Target, a TrmB N-terminal domain-containing transcription regulator from Nitrososphaerota (possibly one domain of it): MAVNLSNVEQAIVSELKVSEDEAKAFLAIVKKGKMDAAKLSSALGWNDEQRALTAAKSLVGRGMVIEITATEFESLHPRFAITNRYRRCCEEDGIPFKKNLKVDNIGIVLEKPYEDARTK

Starting minibinder, 76 residues: MSKAEKLTKKLKKAVLKGNKKKAKKLVRKLKKEVKDPKERARIVDDVIKFGLQELDDDESLEIFFDIFNSVIEIVR

Predicted structure:
Amino acid sequence: MAVNLSNVEQAIVSELKVSEDEAKAFLAIVKKGKMDAAKLSSALGWNDEQRALTAAKSLVGRGMVIEITATEFESLHPRFAITNRYRRCCEEDGIPFKKNLKVDNIGIVLEKPYEDARTK
Amino acid sequence: MSKAEKLTKKLKKAVLKGNKKKAKKLVRKLKKEVKDPKERARIVDDVIKFGLQELDDDESLEIFFDIFNSVIEIVR
Repeated sequence: MAVNLSNVEQAIVSELKVSEDEAKAFLAIVKKGKMDAAKLSSALGWNDEQRALTAAKSLVGRGMVIEITATEFESLHPRFAITNRYRRCCEEDGIPFKKNLKVDNIGIVLEKPYEDARTK
Repeated sequence: MSKAEKLTKKLKKAVLKGNKKKAKKLVRKLKKEVKDPKERARIVDDVIKFGLQELDDDESLEIFFDIFNSVIEIVR
């Protein structure tokens, strides 16, 4: 199945072994730019800052997001973030890291939303 | 060309050559030269895009990802 913006969340969950919360949080940070946990919670409609903070901290641990300050999170470039997570998954599974077209397409699809959020 | 631009070009070259030690030194120099967090993030993004564009085989990309953990120190 071709990866596009309408199915990219599902592709992230399935290909990168992350939770639905983590995928939703990552996409919000990519699309909206730098956010703290309160803003992330609001953007996701969760009304739960701790849930958002937990997801963001997990994404930091997975190498997809960075902490800019103690409380603010920003996405790394999505082609890097996605491929870096995939590399970690391969290491955990004990398989060689090799080019994966579906995984690469996740990062490519997210480039424009990422760039749009940064040019505002 | 500004000093920050010259340092960024040198960092890109270190990335191309897989020189992690030189990349770390250039990151330290960039952090001293550039204080604005927005500009630091832009430089990190620029170097990432360069690496992704120029490094196309699996081995080169793995080396790039190892060096890149050092490059993101620019924003810290």

The binder rests its third and fourth helices on a largely helical site. Binder Ile48, Phe65 and Phe68 gather around target Phe80. Nearby, binder Asp45 hydrogen-bonds to target Tyr114, while binder Lys49 and Asp66 form salt bridges with target Glu115 and Arg87, respectively.

All structures and binding effects here are computed, not measured. Each variant edits the template, the best binder so far, and is compared with it.

What happens on changing arginine 42 to tyrosine, in helix 3?

Prediction: Predicted binding is unchanged. Arg42 only grazes target Arg118, and tyrosine finds no steady partner, so neither seems to contribute much. The start remains the template.

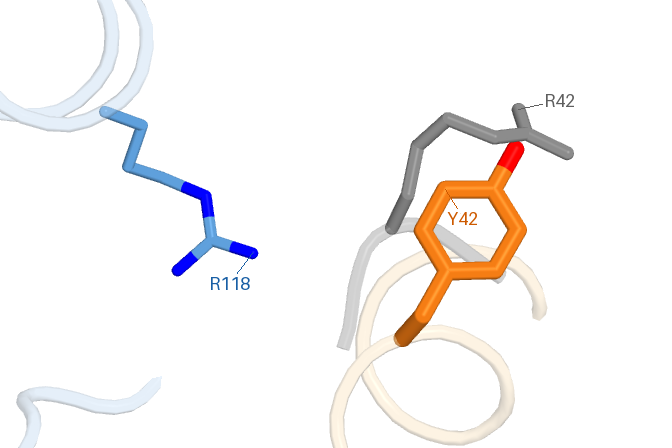
Arginine 42 to tyrosine beside target Arg118, with the old side chain gray, the new one orange and the target blue. Here and below, any dashes link polar atoms that lie close in one sampled model; some don't hold up in repeat predictions, and the text doesn't count them.

What follows from changing aspartate 45 to tryptophan and aspartate 66 to tyrosine?

Prediction: The variant is predicted to bind worse and is set aside. The edits remove the carboxylates that paired helix 3 with target Tyr114 and helix 4 with target Arg87. Either loss could matter, but the variant cannot be placed reliably, so its new contacts are unknown.

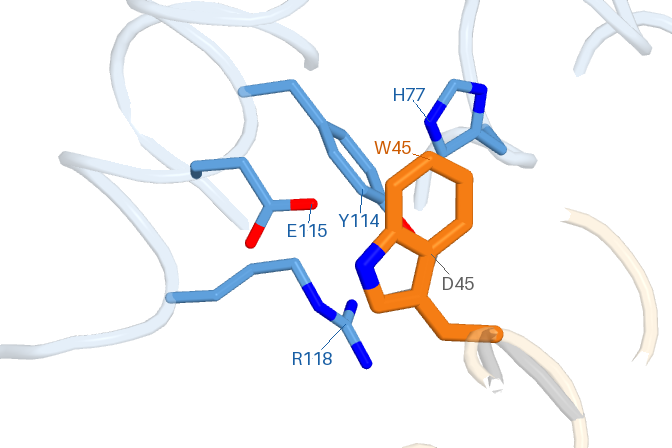
Aspartate 45 to tryptophan, laid onto the template's pose, with target His77, Tyr114, Glu115 and Arg118.

How does aspartate 58 to tyrosine, in helix 4, fare?

Prediction: Predicted binding is greatly improved. Aspartate lay against target Lys98. Tyrosine also reaches target Thr83, Tyr86, Phe97 and Lys99, and hydrogen-bonds to Asp104. A ring with a polar tip probably suits this mix of aromatic and polar neighbors. This variant becomes the template.

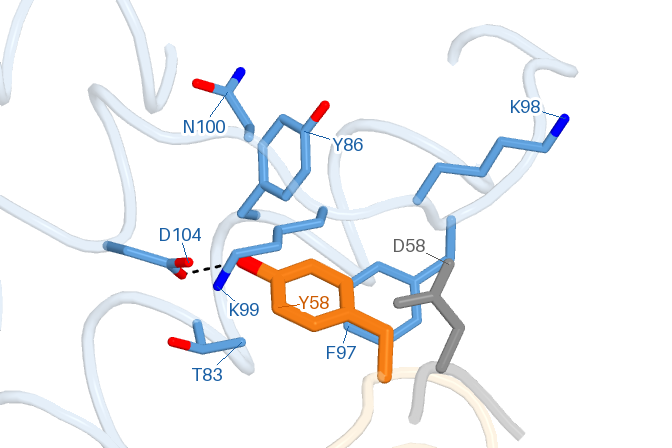
Aspartate 58 to tyrosine among target Thr83, Tyr86, Phe97, Lys98, Lys99 and Asp104.

What about arginine 42 to methionine, glutamate 62 to phenylalanine and valine 75 to alanine together?

Prediction: This combination is predicted to bind far worse, and the template stays. Glu62 had leaned on target Arg87 and Phe97, and Val75 on target Ile66, while Arg42 was peripheral. Losing an acid beside an arginine may hurt, but the new pose is uncertain and no edit can be singled out.

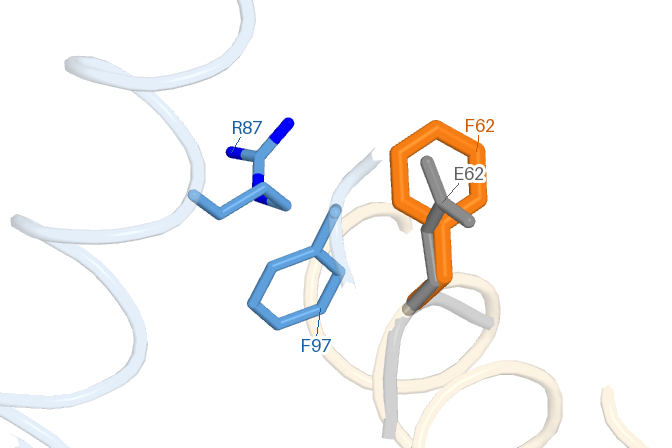
Glutamate 62 to phenylalanine near target Arg87 and Phe97.

What is the effect of leucine 52 to phenylalanine, in helix 3?

Prediction: Predicted binding is sharply reduced. Leucine fits against target His77, Arg79 and Phe80, whereas phenylalanine loses His77. The flat, rigid ring may fit this spot poorly, though that modest contact change hardly explains so large a drop. Leucine stays.

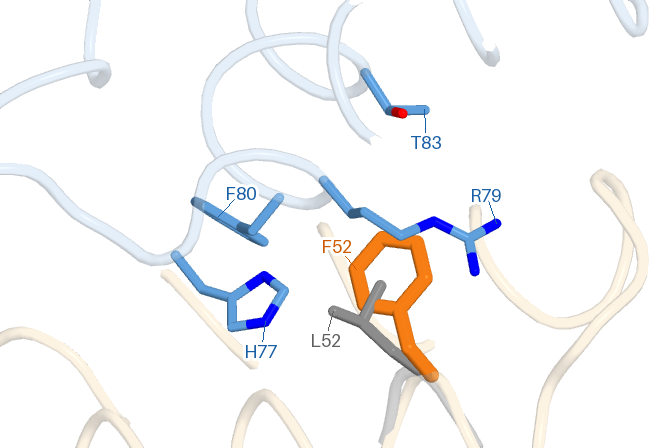
Leucine 52 to phenylalanine with target His77, Arg79, Phe80 and Thr83.

How do proline 37 to isoleucine, valine 44 to methionine and tyrosine 58 to isoleucine combine?

Prediction: The variant is predicted to bind much worse and is dropped. In helix 3, Pro37 only brushed target Ile68, and Val44 had no lasting contact. Losing the broad packing of binder Tyr58 is a plausible cause, but the edits are confounded and no dependable pose emerges.

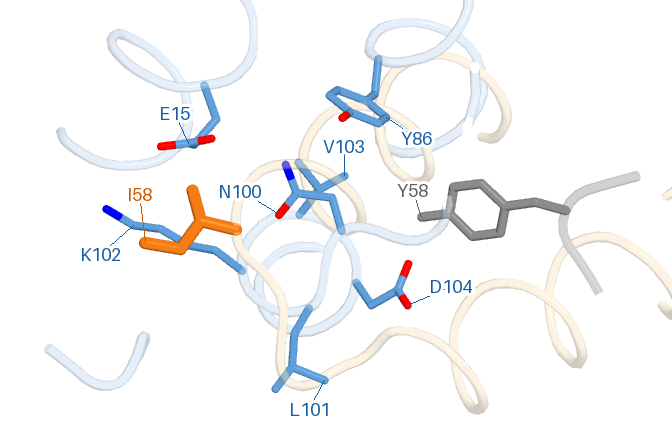
Tyrosine 58 to isoleucine, laid onto the template's pose, near target Tyr86, Asn100, Val103 and Asp104.

What comes of lysine 38 to aspartate with tyrosine 58 to tryptophan?

Prediction: The pair is predicted to bind better. On helix 3, Lys38 sat at the fringe of target Lys34, and aspartate turns that like-charge pairing into a salt bridge. Trp58 keeps the tyrosine's partners and adds target Asn100 and Val103. Either edit could be responsible, and both enter the template.

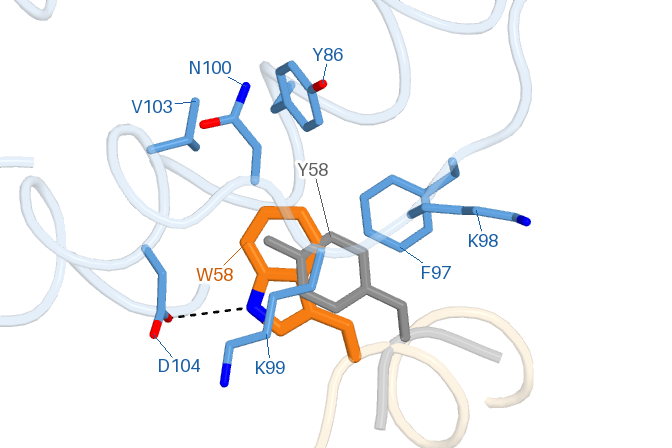
Tyrosine 58 to tryptophan among target Tyr86, Phe97, Asn100, Val103 and Asp104.

What does isoleucine 48 to methionine do in helix 3?

Prediction: Predicted binding is reduced, so isoleucine stays. Methionine keeps the contact with target Phe80 and adds Leu76, so contacts alone do not explain the result. The stiffer, branched isoleucine may fit more snugly.

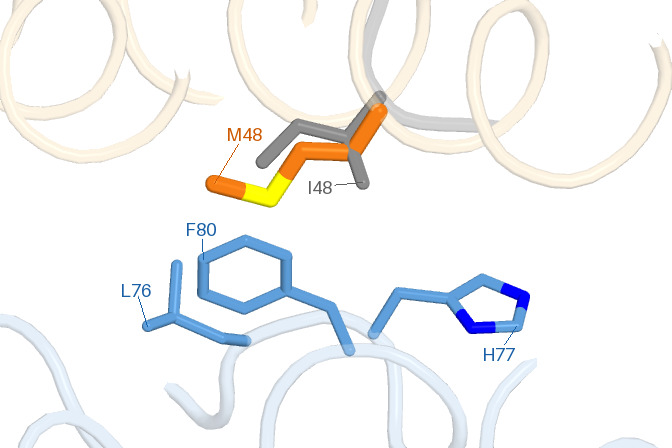
Isoleucine 48 to methionine beside target Leu76, His77 and Phe80.

How does the template respond to glutamate 62 to aspartate, in helix 4?

Prediction: Predicted binding is about the same. Glutamate here touches target Phe97. Aspartate does too and adds a salt bridge to target Arg87, without evident benefit. The edit is not kept.

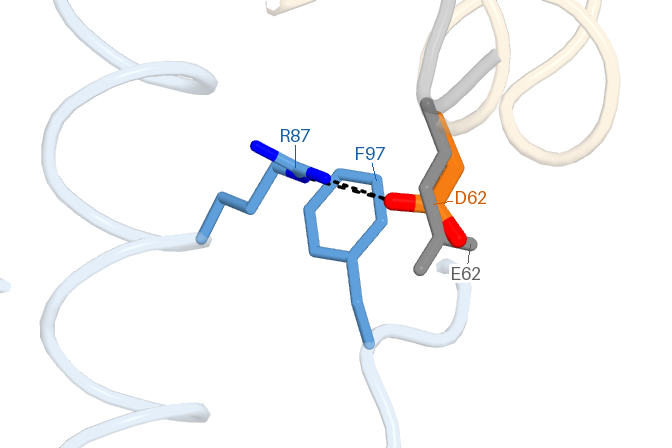
Glutamate 62 to aspartate with target Arg87 and Phe97.

What results from phenylalanine 68 to tyrosine, in helix 4?

Prediction: There is little change in predicted binding, and the template stands. The ring stays on target Phe80 and gains Leu76, while binder Ile72 loses both. These shifts may cancel.

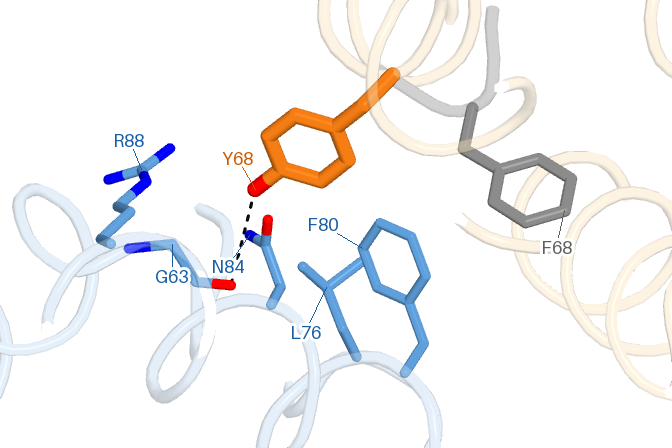
Phenylalanine 68 to tyrosine near target Leu76, Phe80 and Asn84.

And isoleucine 72 to methionine, a turn further along?

Prediction: Predicted binding holds level. Both side chains meet target Leu76, and methionine trades target Phe80 for Ile66, apparently an even exchange of hydrophobic partners. Isoleucine is retained.

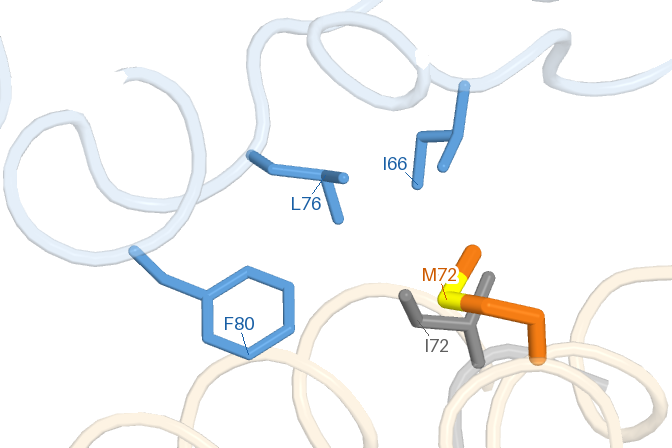
Isoleucine 72 to methionine with target Ile66, Leu76 and Phe80.

What happens on returning aspartate 38 to lysine?

Prediction: The variant is predicted to bind worse. The salt bridge to target Lys34 gives way to neighboring positive charges. This isolates position 38 and suggests that charge pairing contributed to the earlier joint gain. Asp38 stays.

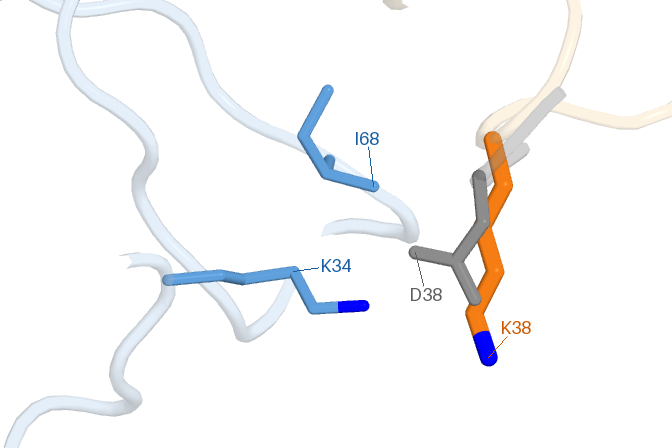
Aspartate 38 to lysine near target Lys34 and Ile68.

How does alanine 41 to tryptophan, in helix 3, compare?

Prediction: Predicted binding is improved. Alanine scarcely reached the target, whereas tryptophan covers target Ile66, Ile68 and Leu76 and hydrogen-bonds to Glu74. Its broad ring and NH group seem suited to a hydrophobic patch edged by an acid. Binder Ile72 and Val75 lose contacts, but Trp41 joins the template.

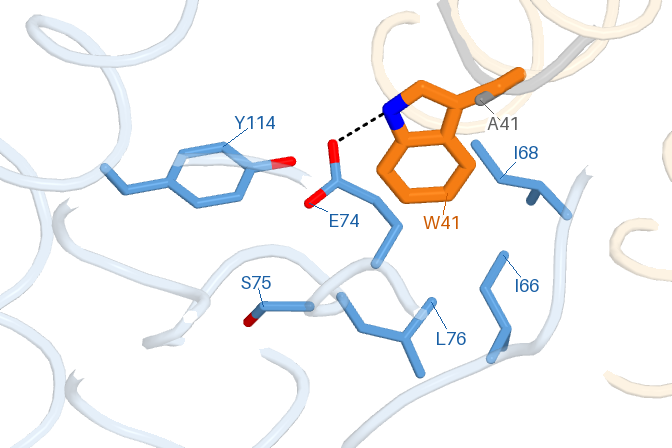
Alanine 41 to tryptophan among target Ile66, Ile68, Glu74 and Leu76.

What follows from tryptophan 58 to aspartate, phenylalanine 68 to methionine and valine 75 to leucine, all in helix 4?

Prediction: The variant is predicted to bind better and becomes the template. Asp58 gives up the tryptophan's extensive packing, Met68 keeps target Phe80 but loses Leu76, and Leu75 lacks even the valine's faint contacts with target Ile66 and Ile68. Elsewhere, binder Asn69 gains a hydrogen bond to target Asn84 and binder Ile72 regains target Leu76, while binder Asp66 loses its salt bridge. The helix may settle differently, but the contacts do not readily explain the gain, and no single edit earns the credit.

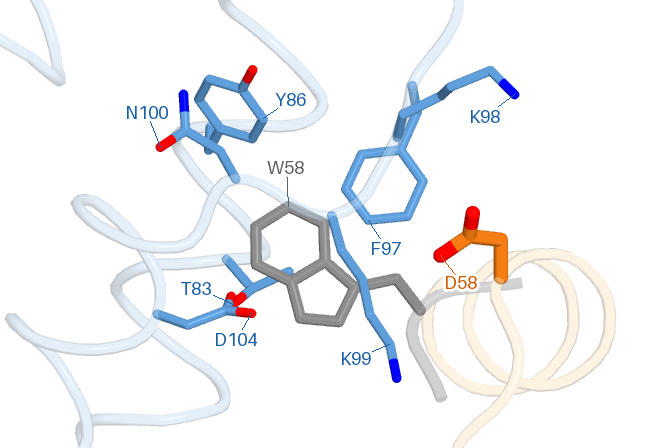
Tryptophan 58 to aspartate near target Tyr86, Phe97, Lys98, Lys99 and Asp104.

What is the effect of aspartate 45 to asparagine?

Prediction: Predicted binding is essentially unaltered, and aspartate stays. Asparagine preserves the hydrogen bond to target Tyr114 and adds bonds to the backbone of target Ser75 and His77, while binder Glu62 loses its salt bridge to target Arg87. Hydrogen bonding may matter more than charge at position 45.

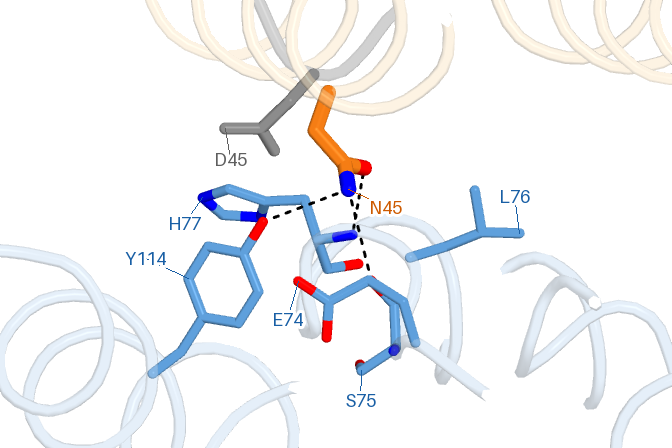
Aspartate 45 to asparagine with target Ser75, Leu76, His77 and Tyr114.

What happens on returning tryptophan 41 to alanine?

Prediction: The variant is predicted to bind about equally well. Alanine only skims the patch around target Ile66, Ile68 and Glu74, but binder Asp45 gains a salt bridge to target Arg118, which may compensate. The tryptophan's advantage seems to depend on context. It remains in the template.

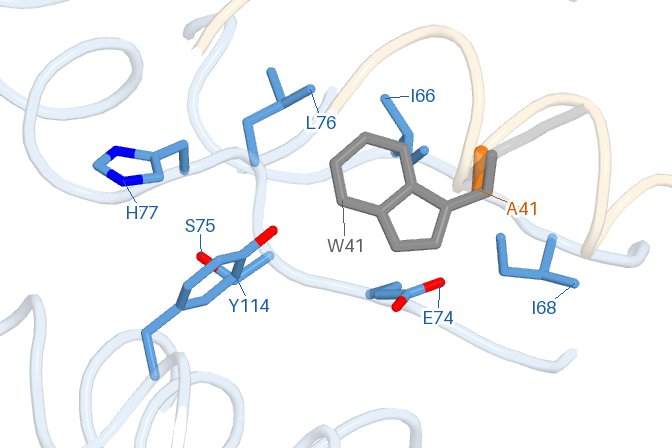
Tryptophan 41 to alanine beside target Ile66, Ile68, Glu74 and Leu76.

How does aspartate 56 to asparagine, in the loop before helix 4, fare?

Prediction: Predicted binding hardly moves. The backbone of Asp56 hydrogen-bonds to target Lys99, which asparagine only grazes, so that bond seems to contribute little. The template is kept.

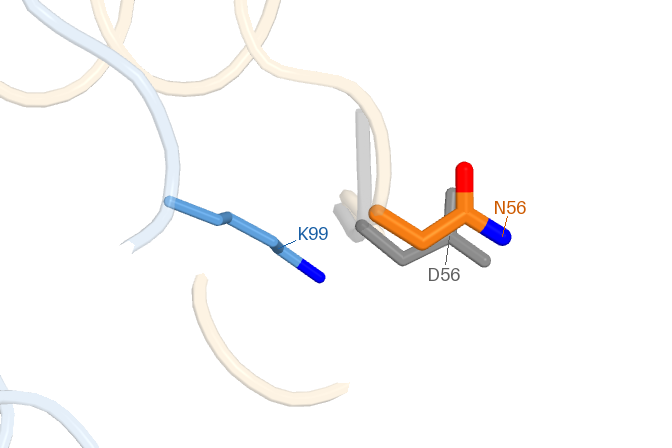
Aspartate 56 to asparagine beside target Lys99.

What about aspartate 58 to glutamine?

Prediction: Predicted binding is unchanged. Aspartate makes only glancing contact, whereas glutamine rests on target Phe97 and Lys98 and hydrogen-bonds to the Phe97 backbone. It may cover too little of the surface the aromatic rings reached. Asp58 stays.

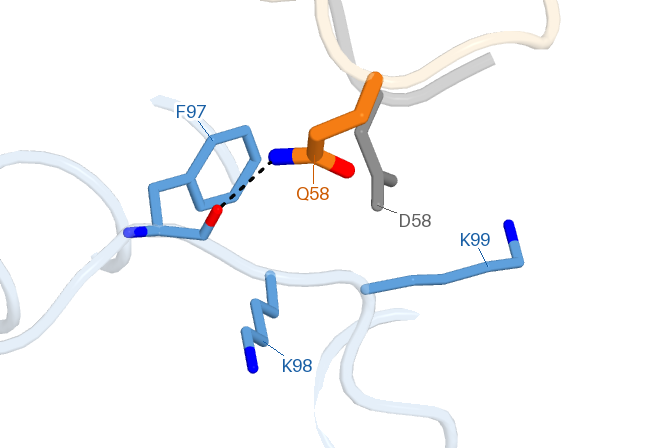
Aspartate 58 to glutamine with target Phe97, Lys98 and Lys99.

What does glutamate 62 to aspartate do on the present template?

Prediction: Here it improves predicted binding and is kept. Glutamate now forms a salt bridge with target Arg87, and the shorter aspartate holds that bridge while also nestling against target Phe97. The same edit was neutral earlier with the same resulting contacts, so its benefit probably depends on the intervening edits.

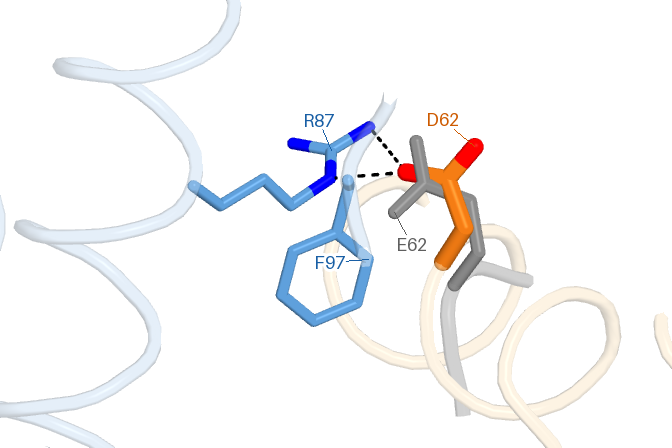
Glutamate 62 to aspartate beside target Arg87 and Phe97.

This variant is the best overall: MSKAEKLTKKLKKAVLKGNKKKAKKLVRKLKKEVKDPDERWRIVDDVIKFGLQELDDDESLDIFFDIMNSVIEILR

It is predicted to bind far better than the start, with a confidently modelled interface. It carries lysine 38 to aspartate, alanine 41 to tryptophan, glutamate 62 to aspartate, phenylalanine 68 to methionine and valine 75 to leucine.

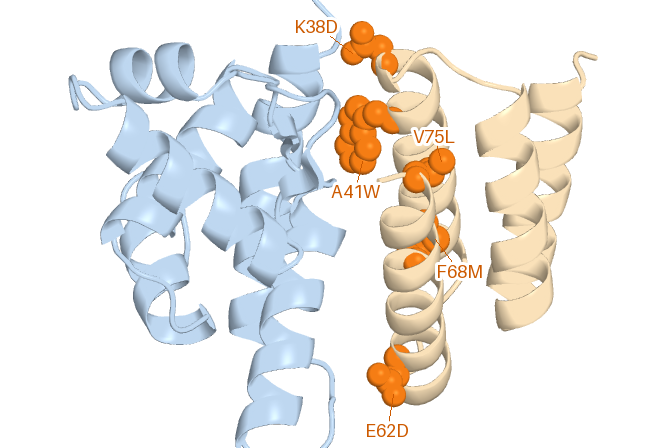
The final complex, with the target pale blue, the binder pale orange and side chains that differ from the start as orange spheres.

The predictions favor a hydrophobic center around target Phe80, built from binder Ile48, Phe64, Phe65, Met68 and Ile72, with binder Leu52 against target Arg79. Branched aliphatic side chains do best among those tried at 48 and 52, while 68 and 72 tolerate other largely nonpolar residues.

Around that center, they favor an acid at binder position 38 facing target Lys34, a short acid at 62 facing target Arg87, and a small hydrogen-bonding residue at 45 for target Tyr114. Binder Lys49 and Asn69 pair with target Glu115 and Asn84, though neither is tested by an edit. Tryptophan at 41 and an aromatic residue at 58 can improve predicted binding, but neither is needed in every background.

They disfavor lysine at binder position 38, methionine at 48 and phenylalanine at 52. Replacing the binder's interface acids at 45, 62 or 66 with aromatic rings also looks risky, although that evidence comes only from combined edits with uncertain poses.